The starting design is a helical minibinder of 93 residues, set against a glia maturation factor gamma-like protein from a sponge (Porifera). The structures and outcomes described here all come from computation, so they are plausible predictions that no experiment has checked.

Target sequence: MAESNLKFCTLGPELKEKLKKFHMRKDKDRAAIVMKINKGKTTVIEDECDFDIADKQKGISIEEIVPELPDNDPRYLAYSYSYQHADGRVTYPLVFIYICPEGAHPEQAMLYAGSLKGIVNEAKFTKTYDLRDAEEMTTEWLNGKLGYK

Starting design: SPSLLSEKSRRLVEKMREYLKLLAEAYGGGPEDESFRSAMSRVFRAFERKVPEEERPAFRALYEEFVKNGIPNITEEQRERVQEDLQRFLENR

Here is the predicted structure of the unmutated complex.
Amino acid sequence: MAESNLKFCTLGPELKEKLKKFHMRKDKDRAAIVMKINKGKTTVIEDECDFDIADKQKGISIEEIVPELPDNDPRYLAYSYSYQHADGRVTYPLVFIYICPEGAHPEQAMLYAGSLKGIVNEAKFTKTYDLRDAEEMTTEWLNGKLGYK
Amino acid sequence: SPSLLSEKSRRLVEKMREYLKLLAEAYGGGPEDESFRSAMSRVFRAFERKVPEEERPAFRALYEEFVKNGIPNITEEQRERVQEDLQRFLENR
């Protein structure tokens, strides 16, 4: 008989609950959840990071996430952003970013790329972007993707 | 024009093609789907790094041809092979 089939990865239950709360945030500061595939399992879990935040009232900038990302392993990122438009209006978009660096092993690239669509759907994100190089992940880049100028 | 690939690089092409077939099944979209194109590019680049520098132009040409011609459906045997490979990688990491 066939052995168990590896399915692409799904959200771990603790991360799924954290993402539900993340969607319901009323806070105006920027926040982030970095995610990784759990070692030895087919689940995605939070990669707990200790961010160095320069402006605690504004929250974590996207540039402040970059140092916490590994050089050779992919990551997923959920980012709660804030943007003040020229007319004074503030918007709070939620974005999902897939970072797959050049040095990733083929199996890791496959696991993250193959799991991406299902994870994004399960996490209920509608704005999804990807990057090949985490150092390209800047506020200017994100504003461009969102159509803010 | 592409160079002849070493035996090792030809095996990488075949492995990459099986990965791309499974990826296409997971995405369900055609080659115009931006997210699917991006996903394929990520897998390709990871394999490309394992290819000797002088062989990379030929390797890339084979990838581009495979994508351009439409990715064939994966067979049950191929799916099982890729899934076992990925599961073994996860268990060893």

The binder's helices 1, 2 and 4 surround the target helix that carries P106, E107, M110 and L111. Helix 1 also reaches the target's F8 and K117, helix 2 extends to its charged E102, D130 and R132, and helix 4 and the tail meet its loop at K39 and G40. Changes always refer to binder residues.

Trial 1, F47Y+F89Y, is predicted to bind far worse than the starting design. On helix 2, Y47 rests on the target's P106 just as F47 does. On helix 4, F89 lies against the target's H105, E107 and Q108, while Y89 trades H105 for L111. Neither new hydroxyl finds a hydrogen bond on the target, and burying one unpaired could be costly, but the contacts do not establish the cause.

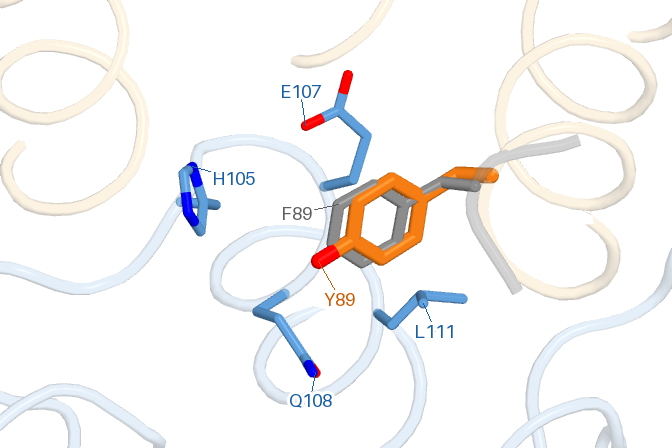
F89Y beside the target's H105, E107, Q108 and L111, with the old side chain gray, the new one orange and target residues blue. Here and below, any dashes link polar atoms that lie close in one sampled model; only those that persist from model to model count as bonds in the text.

Trial 2, K15E+Y27H, also has far lower predicted affinity than the start. Both changes are on helix 1. K15 forms a salt bridge with the target's E107, whereas E15 carries the same charge as that residue and makes no lasting contact. Y27 hydrogen-bonds to the target's A113 backbone and holds K117, which the smaller H27 only grazes. The binder shifts, and its L23 leaves the target's M110. Either change could be responsible.

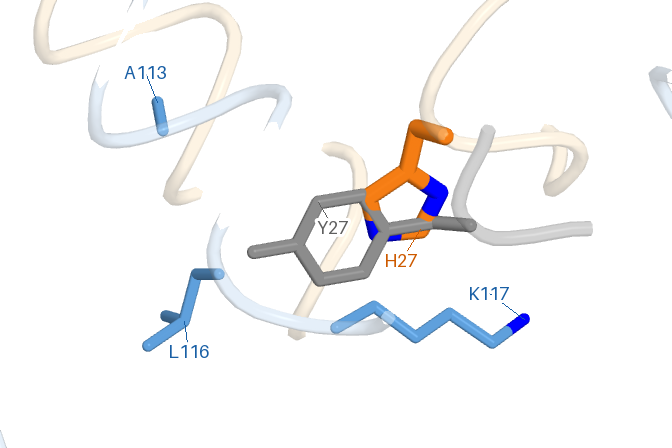
Y27H with the target's A113, L116 and K117.

Trial 3, Y19N+E80K, is a far poorer predicted binder. The model cannot place it reliably, so there are no new contacts to read. In the starting design, Y19 on helix 1 covers the target's E107 and M110, while E80 on helix 4 has no regular partner on the target. Losing a large surface over M110 is the likelier problem, although the charge reversal may contribute.

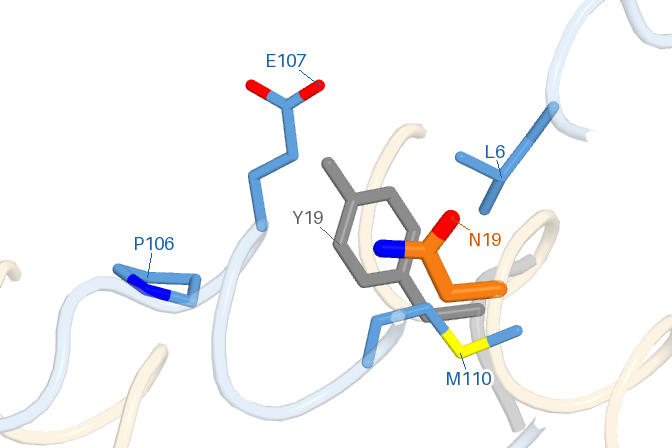
Y19N with the target's L6, P106, E107 and M110.

Trial 4, A26I+R93Q, is predicted to bind better and becomes the running best, with both changes carried forward. A26 on helix 1 touches the target's F8, and the larger I26 reaches L6 as well. At the tail, Q93 packs against the target's K39 in place of the backbone hydrogen bond made by R93, and the binder's L90 loses its backbone bond to the target's G40. Fuller hydrophobic packing and less positive charge beside a lysine are both plausible benefits.

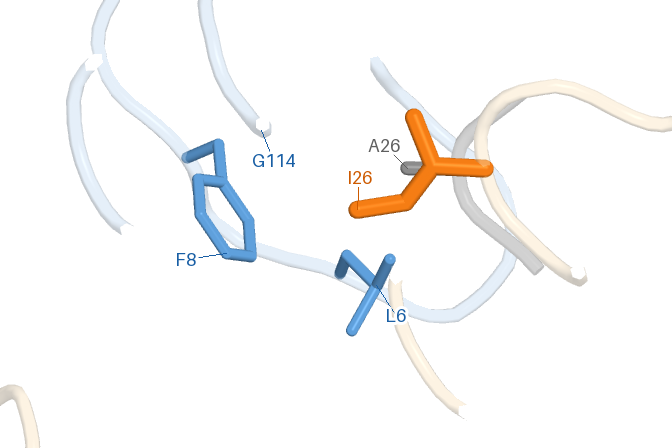
A26I with the target's L6, F8 and G114.

Trial 5, K50R+Q87R, leaves predicted affinity about level with the running best, and is not kept. R50 on helix 2 retains the lysine's contact with the target's P106 and adds a hydrogen bond to H105. On helix 4, Q87 only brushes the target's T42, and R87 has no settled contact. The added bond may be too exposed to water to count for much.

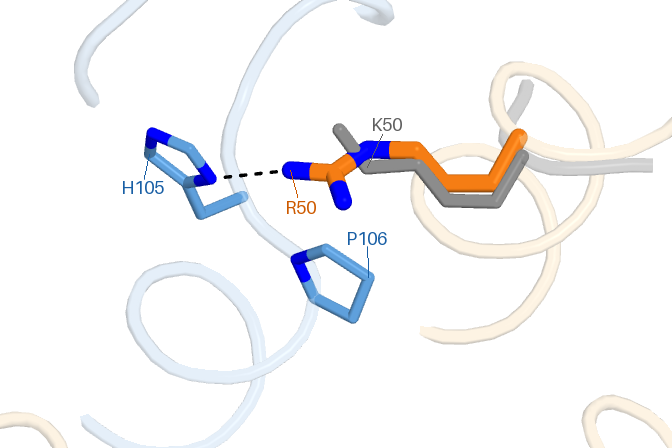
K50R with the target's H105 and P106.

Trial 6, R42S+A46G, performs much like the running best in silico and is set aside. On helix 2, R42 pairs with the target's D130 but also sits near its positive R132. S42 gives up both, stays against C100 and hydrogen-bonds to Y98. G46 loses most of the alanine's packing on the target's P106, and the binder's R45 loses its salt bridge to E102. These salt bridges seem replaceable, perhaps because nearby repulsion offsets them.

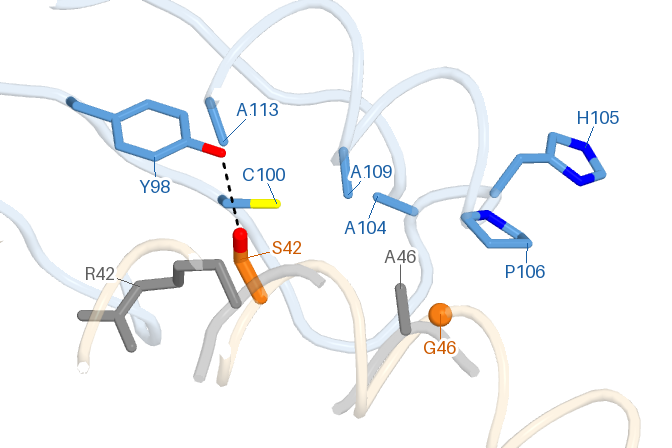
R42S+A46G with target residues including Y98, C100, H105 and P106.

Trial 7, R42H+R45Y, outperforms the running best in silico and takes its place, so both changes stay. The arginines form salt bridges with the target's D130 and E102, respectively, but both lie close to its R132. H42 hydrogen-bonds to D130 and packs across Y98, C100, L131 and R132, while Y45 lies against E102 and R132. Largely neutral rings probably suit this patch of mixed charge because they cover it without repelling R132. Their separate contributions are unknown.

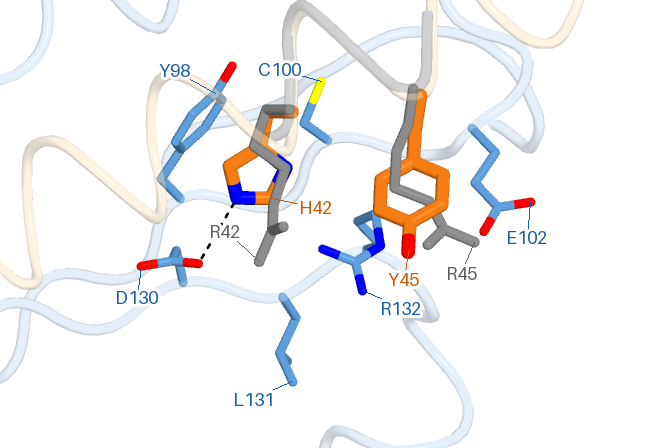
R42H+R45Y with the target's Y98, C100, E102, D130, L131 and R132.

In trial 8, K15R+F89H, predicted binding is essentially unchanged, and the running best stands. R15 preserves the salt bridge to the target's E107. H89 stays against E107 and Q108, dropping H105 but gaining a hydrogen bond to Q108. Since Y89 also loses H105, that loss alone seems a poor explanation for trial 1.

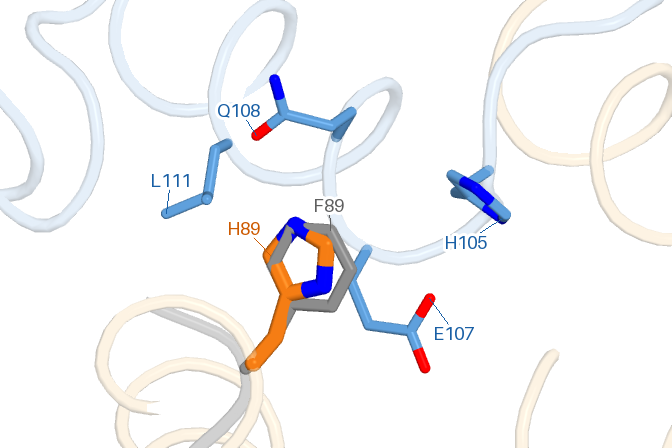
F89H with the target's H105, E107, Q108 and L111.

Trial 9, Y19W+F47Y, is predicted to bind worse than the running best. Y19 spans the target's P106, E107 and M110, but W19 keeps only M110, and the salt bridge from the binder's K15 to E107 disappears. Y47 again sits on P106. The bulky indole may fit poorly against the target helix, though it is not tested alone.

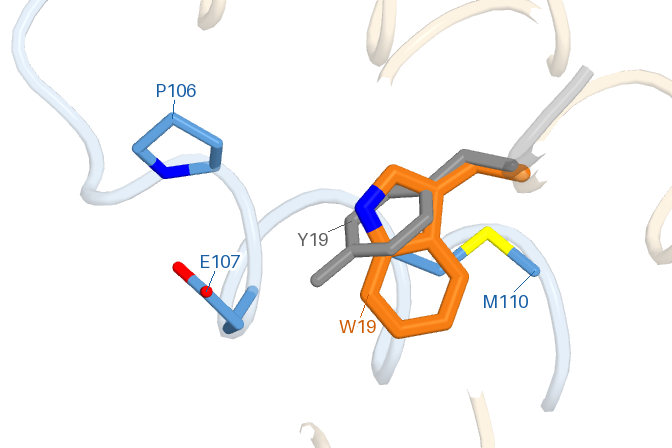
Y19W with the target's P106, E107 and M110.

Trial 10, A39V+F47Y, has about the same predicted affinity as the running best and is not adopted. On helix 2, V39 turns the alanine's faint touch on the target's A113 into real packing, while the binder's Y27 loses its backbone bond to K117 and its Y45 leaves E102. Y47 still contacts P106. Its tolerance here points toward F89Y and Y19W as the liabilities in trials 1 and 9, unless V39 masks a cost.

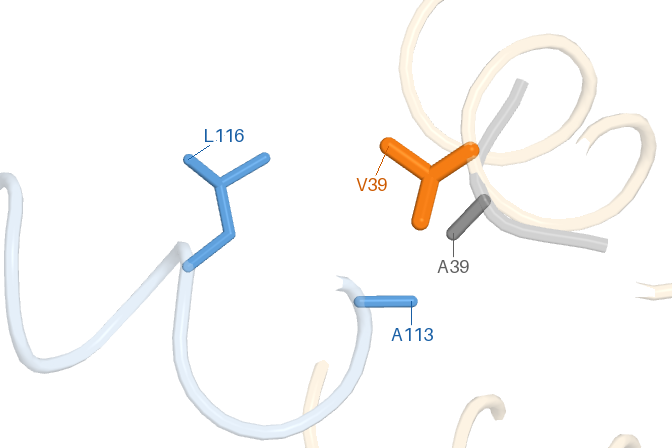
A39V with the target's A113 and L116.

Trial 11, L23E+F89V, underperforms the running best in silico by a wide margin. L23 on helix 1 packs against the target's M110 and A113, which E23 hardly reaches. V89 keeps only E107 of the phenylalanine's partners, and the binder's L22 comes off the target's F8. A carboxylate facing a nonpolar surface and a side chain too short to reach Q108 could each do harm.

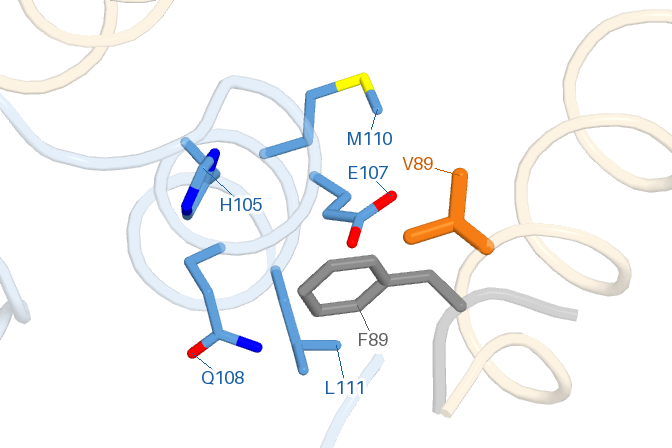
F89V with the target's H105, E107, Q108, M110 and L111.

Trial 12, F47W+L90Q, is a comparable predicted binder, so nothing is carried forward. W47 packs on the target's P106 like the smaller rings. On helix 4, Q90 keeps the leucine's contact with the target's L111 and adds a hydrogen bond to the K41 backbone, suggesting that this edge accepts a polar group. The binder's K15 loses its salt bridge to E107 without an evident net cost.

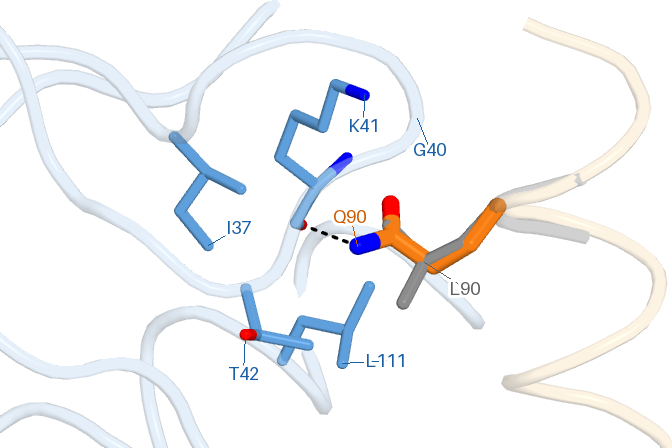
L90Q with the target's I37, G40, K41, T42 and L111.

With trial 13, Y27F+S38A, predicted affinity holds about steady, and the running best remains. Each change removes a hydroxyl. F27 loses the bond to the target's A113 backbone but keeps its packing and backbone bond with K117. A38 on helix 2 touches the target's D130 without the serine's hydrogen bond. Alongside trial 2, this suggests that holding K117 matters more than the tyrosine hydroxyl.

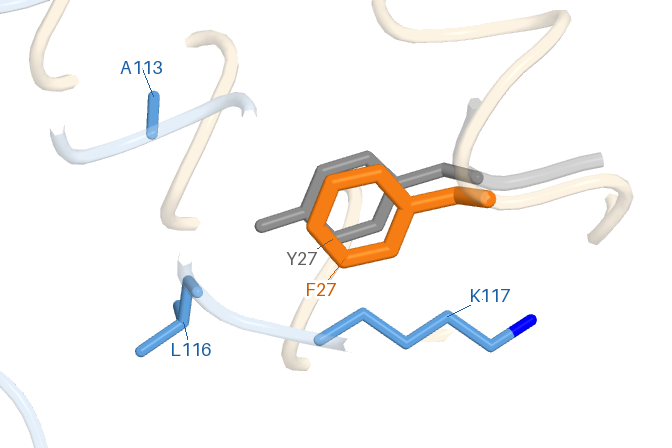
Y27F with the target's A113, L116 and K117.

Trial 14, R49H+Q83L, is predicted to bind about as well as the running best and is not retained. On helix 2, H49 keeps the arginine's packing on the target's E102 and adds G103, while the binder's Y45 loses E102. On helix 4, L83 contacts the target's F8 where Q83 contacts L6. Contacts appear to be exchanged with little overall gain.

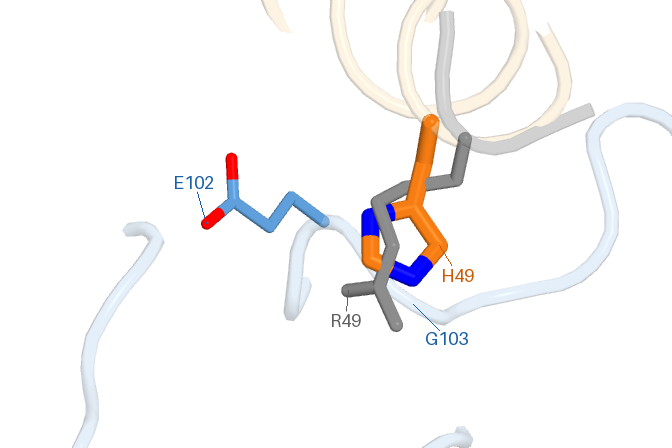
R49H with the target's E102 and G103.

Trial 15, L22M+Q83Y, ties with the running best in silico and does not replace it. M22 on helix 1 spans the target's F8 and M110, as the similarly hydrophobic leucine does. Y83 reaches both L6 and F8, and the binder's L90 picks up the target's K41. The contacts do not explain why this extra packing brings no benefit.

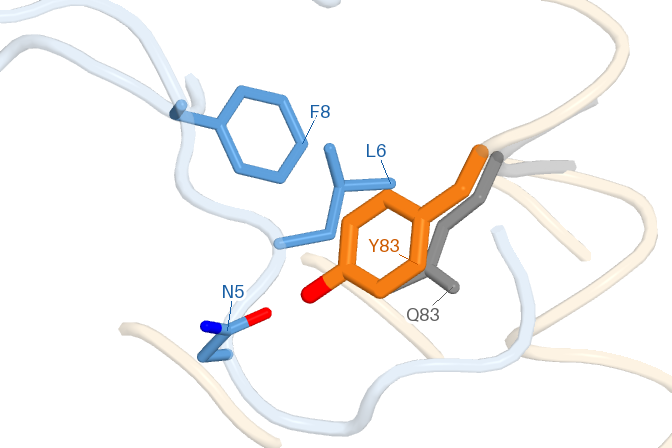
Q83Y with the target's N5, L6 and F8.

Trial 16, Y19M+K50G, makes little difference to predicted binding and is not kept. M19 gives up the target's P106 but still covers E107 and M110. G50 also leaves P106, and the binder's D85 no longer sits close to the like-charged E107. Taken with the asparagine and tryptophan variants, this suggests that position 19 needs a substantial side chain that fits over both E107 and M110, aromatic or not.

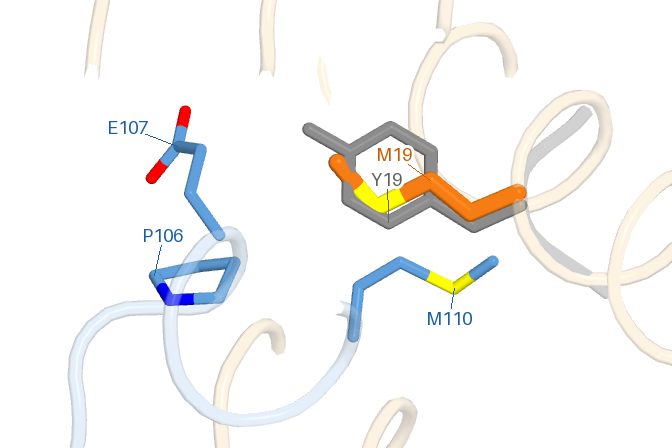
Y19M with the target's P106, E107 and M110.

In trial 17, V43F+L86Y, predicted binding is far weaker than for the running best. V43 on helix 2 and L86 on helix 4 both pack on the target's M110. F43 spreads onto A113 and G114, while Y86 keeps F8 and L111 but leaves E107 and M110 for L6. The binder moves, forming a salt bridge from its D33 to the target's K117, but its K15 and Y19 lose E107 and its L22 loses F8. One or both rings probably overfill the center of the interface.

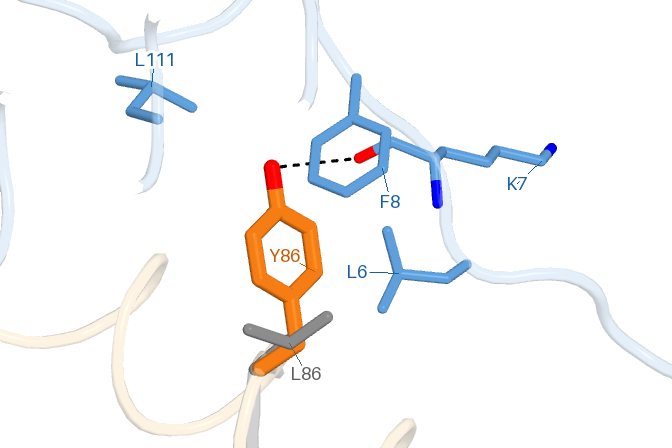
L86Y with the target's L6, K7, F8 and L111, the old binder overlaid on the new pose.

The best design overall comes from trial 7 and carries A26I+R42H+R45Y+R93Q. It is predicted to bind better than the start, with a confidently modelled interface. In that model, I26 rests on the target's F8 alone, and Q93 both packs on K39 and hydrogen-bonds to the G40 backbone.

Final design: SPSLLSEKSRRLVEKMREYLKLLAEIYGGGPEDESFRSAMSHVFYAFERKVPEEERPAFRALYEEFVKNGIPNITEEQRERVQEDLQRFLENQ

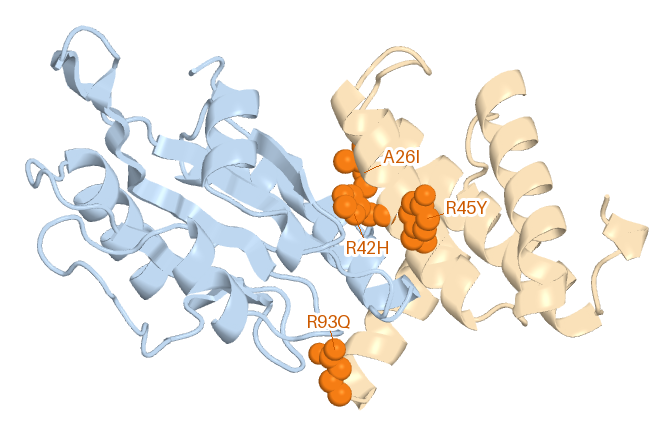
The final complex, with the target pale blue, the binder pale orange and side chains that differ from the start as orange spheres.

For this target, the predictions favor a close-fitting, mostly hydrophobic collar around M110 and its neighbors. On the binder, that means tyrosine or methionine at 19, leucine or methionine at 22, leucine at 23 and 86, and valine at 43. Around this center they favor isoleucine at 26 against the target's F8, tyrosine or phenylalanine at 27 against K117, an aromatic at 47 against P106, and phenylalanine or histidine at 89 against E107 and Q108. Histidine at 42 with tyrosine at 45 suits the target's D130 and R132 patch, and glutamine at 93 suits its K39 loop. Binder positions 38, 49, 50, 83 and 90 tolerate substitution, but extra contacts at these edges bring no predicted gain.

The predictions argue against acids at binder positions 15 and 23, asparagine or tryptophan at 19, histidine at 27, tyrosine or valine at 89, and large rings at 43 and 86. Every change was tested in a pair, so these preferences for single positions remain inferences.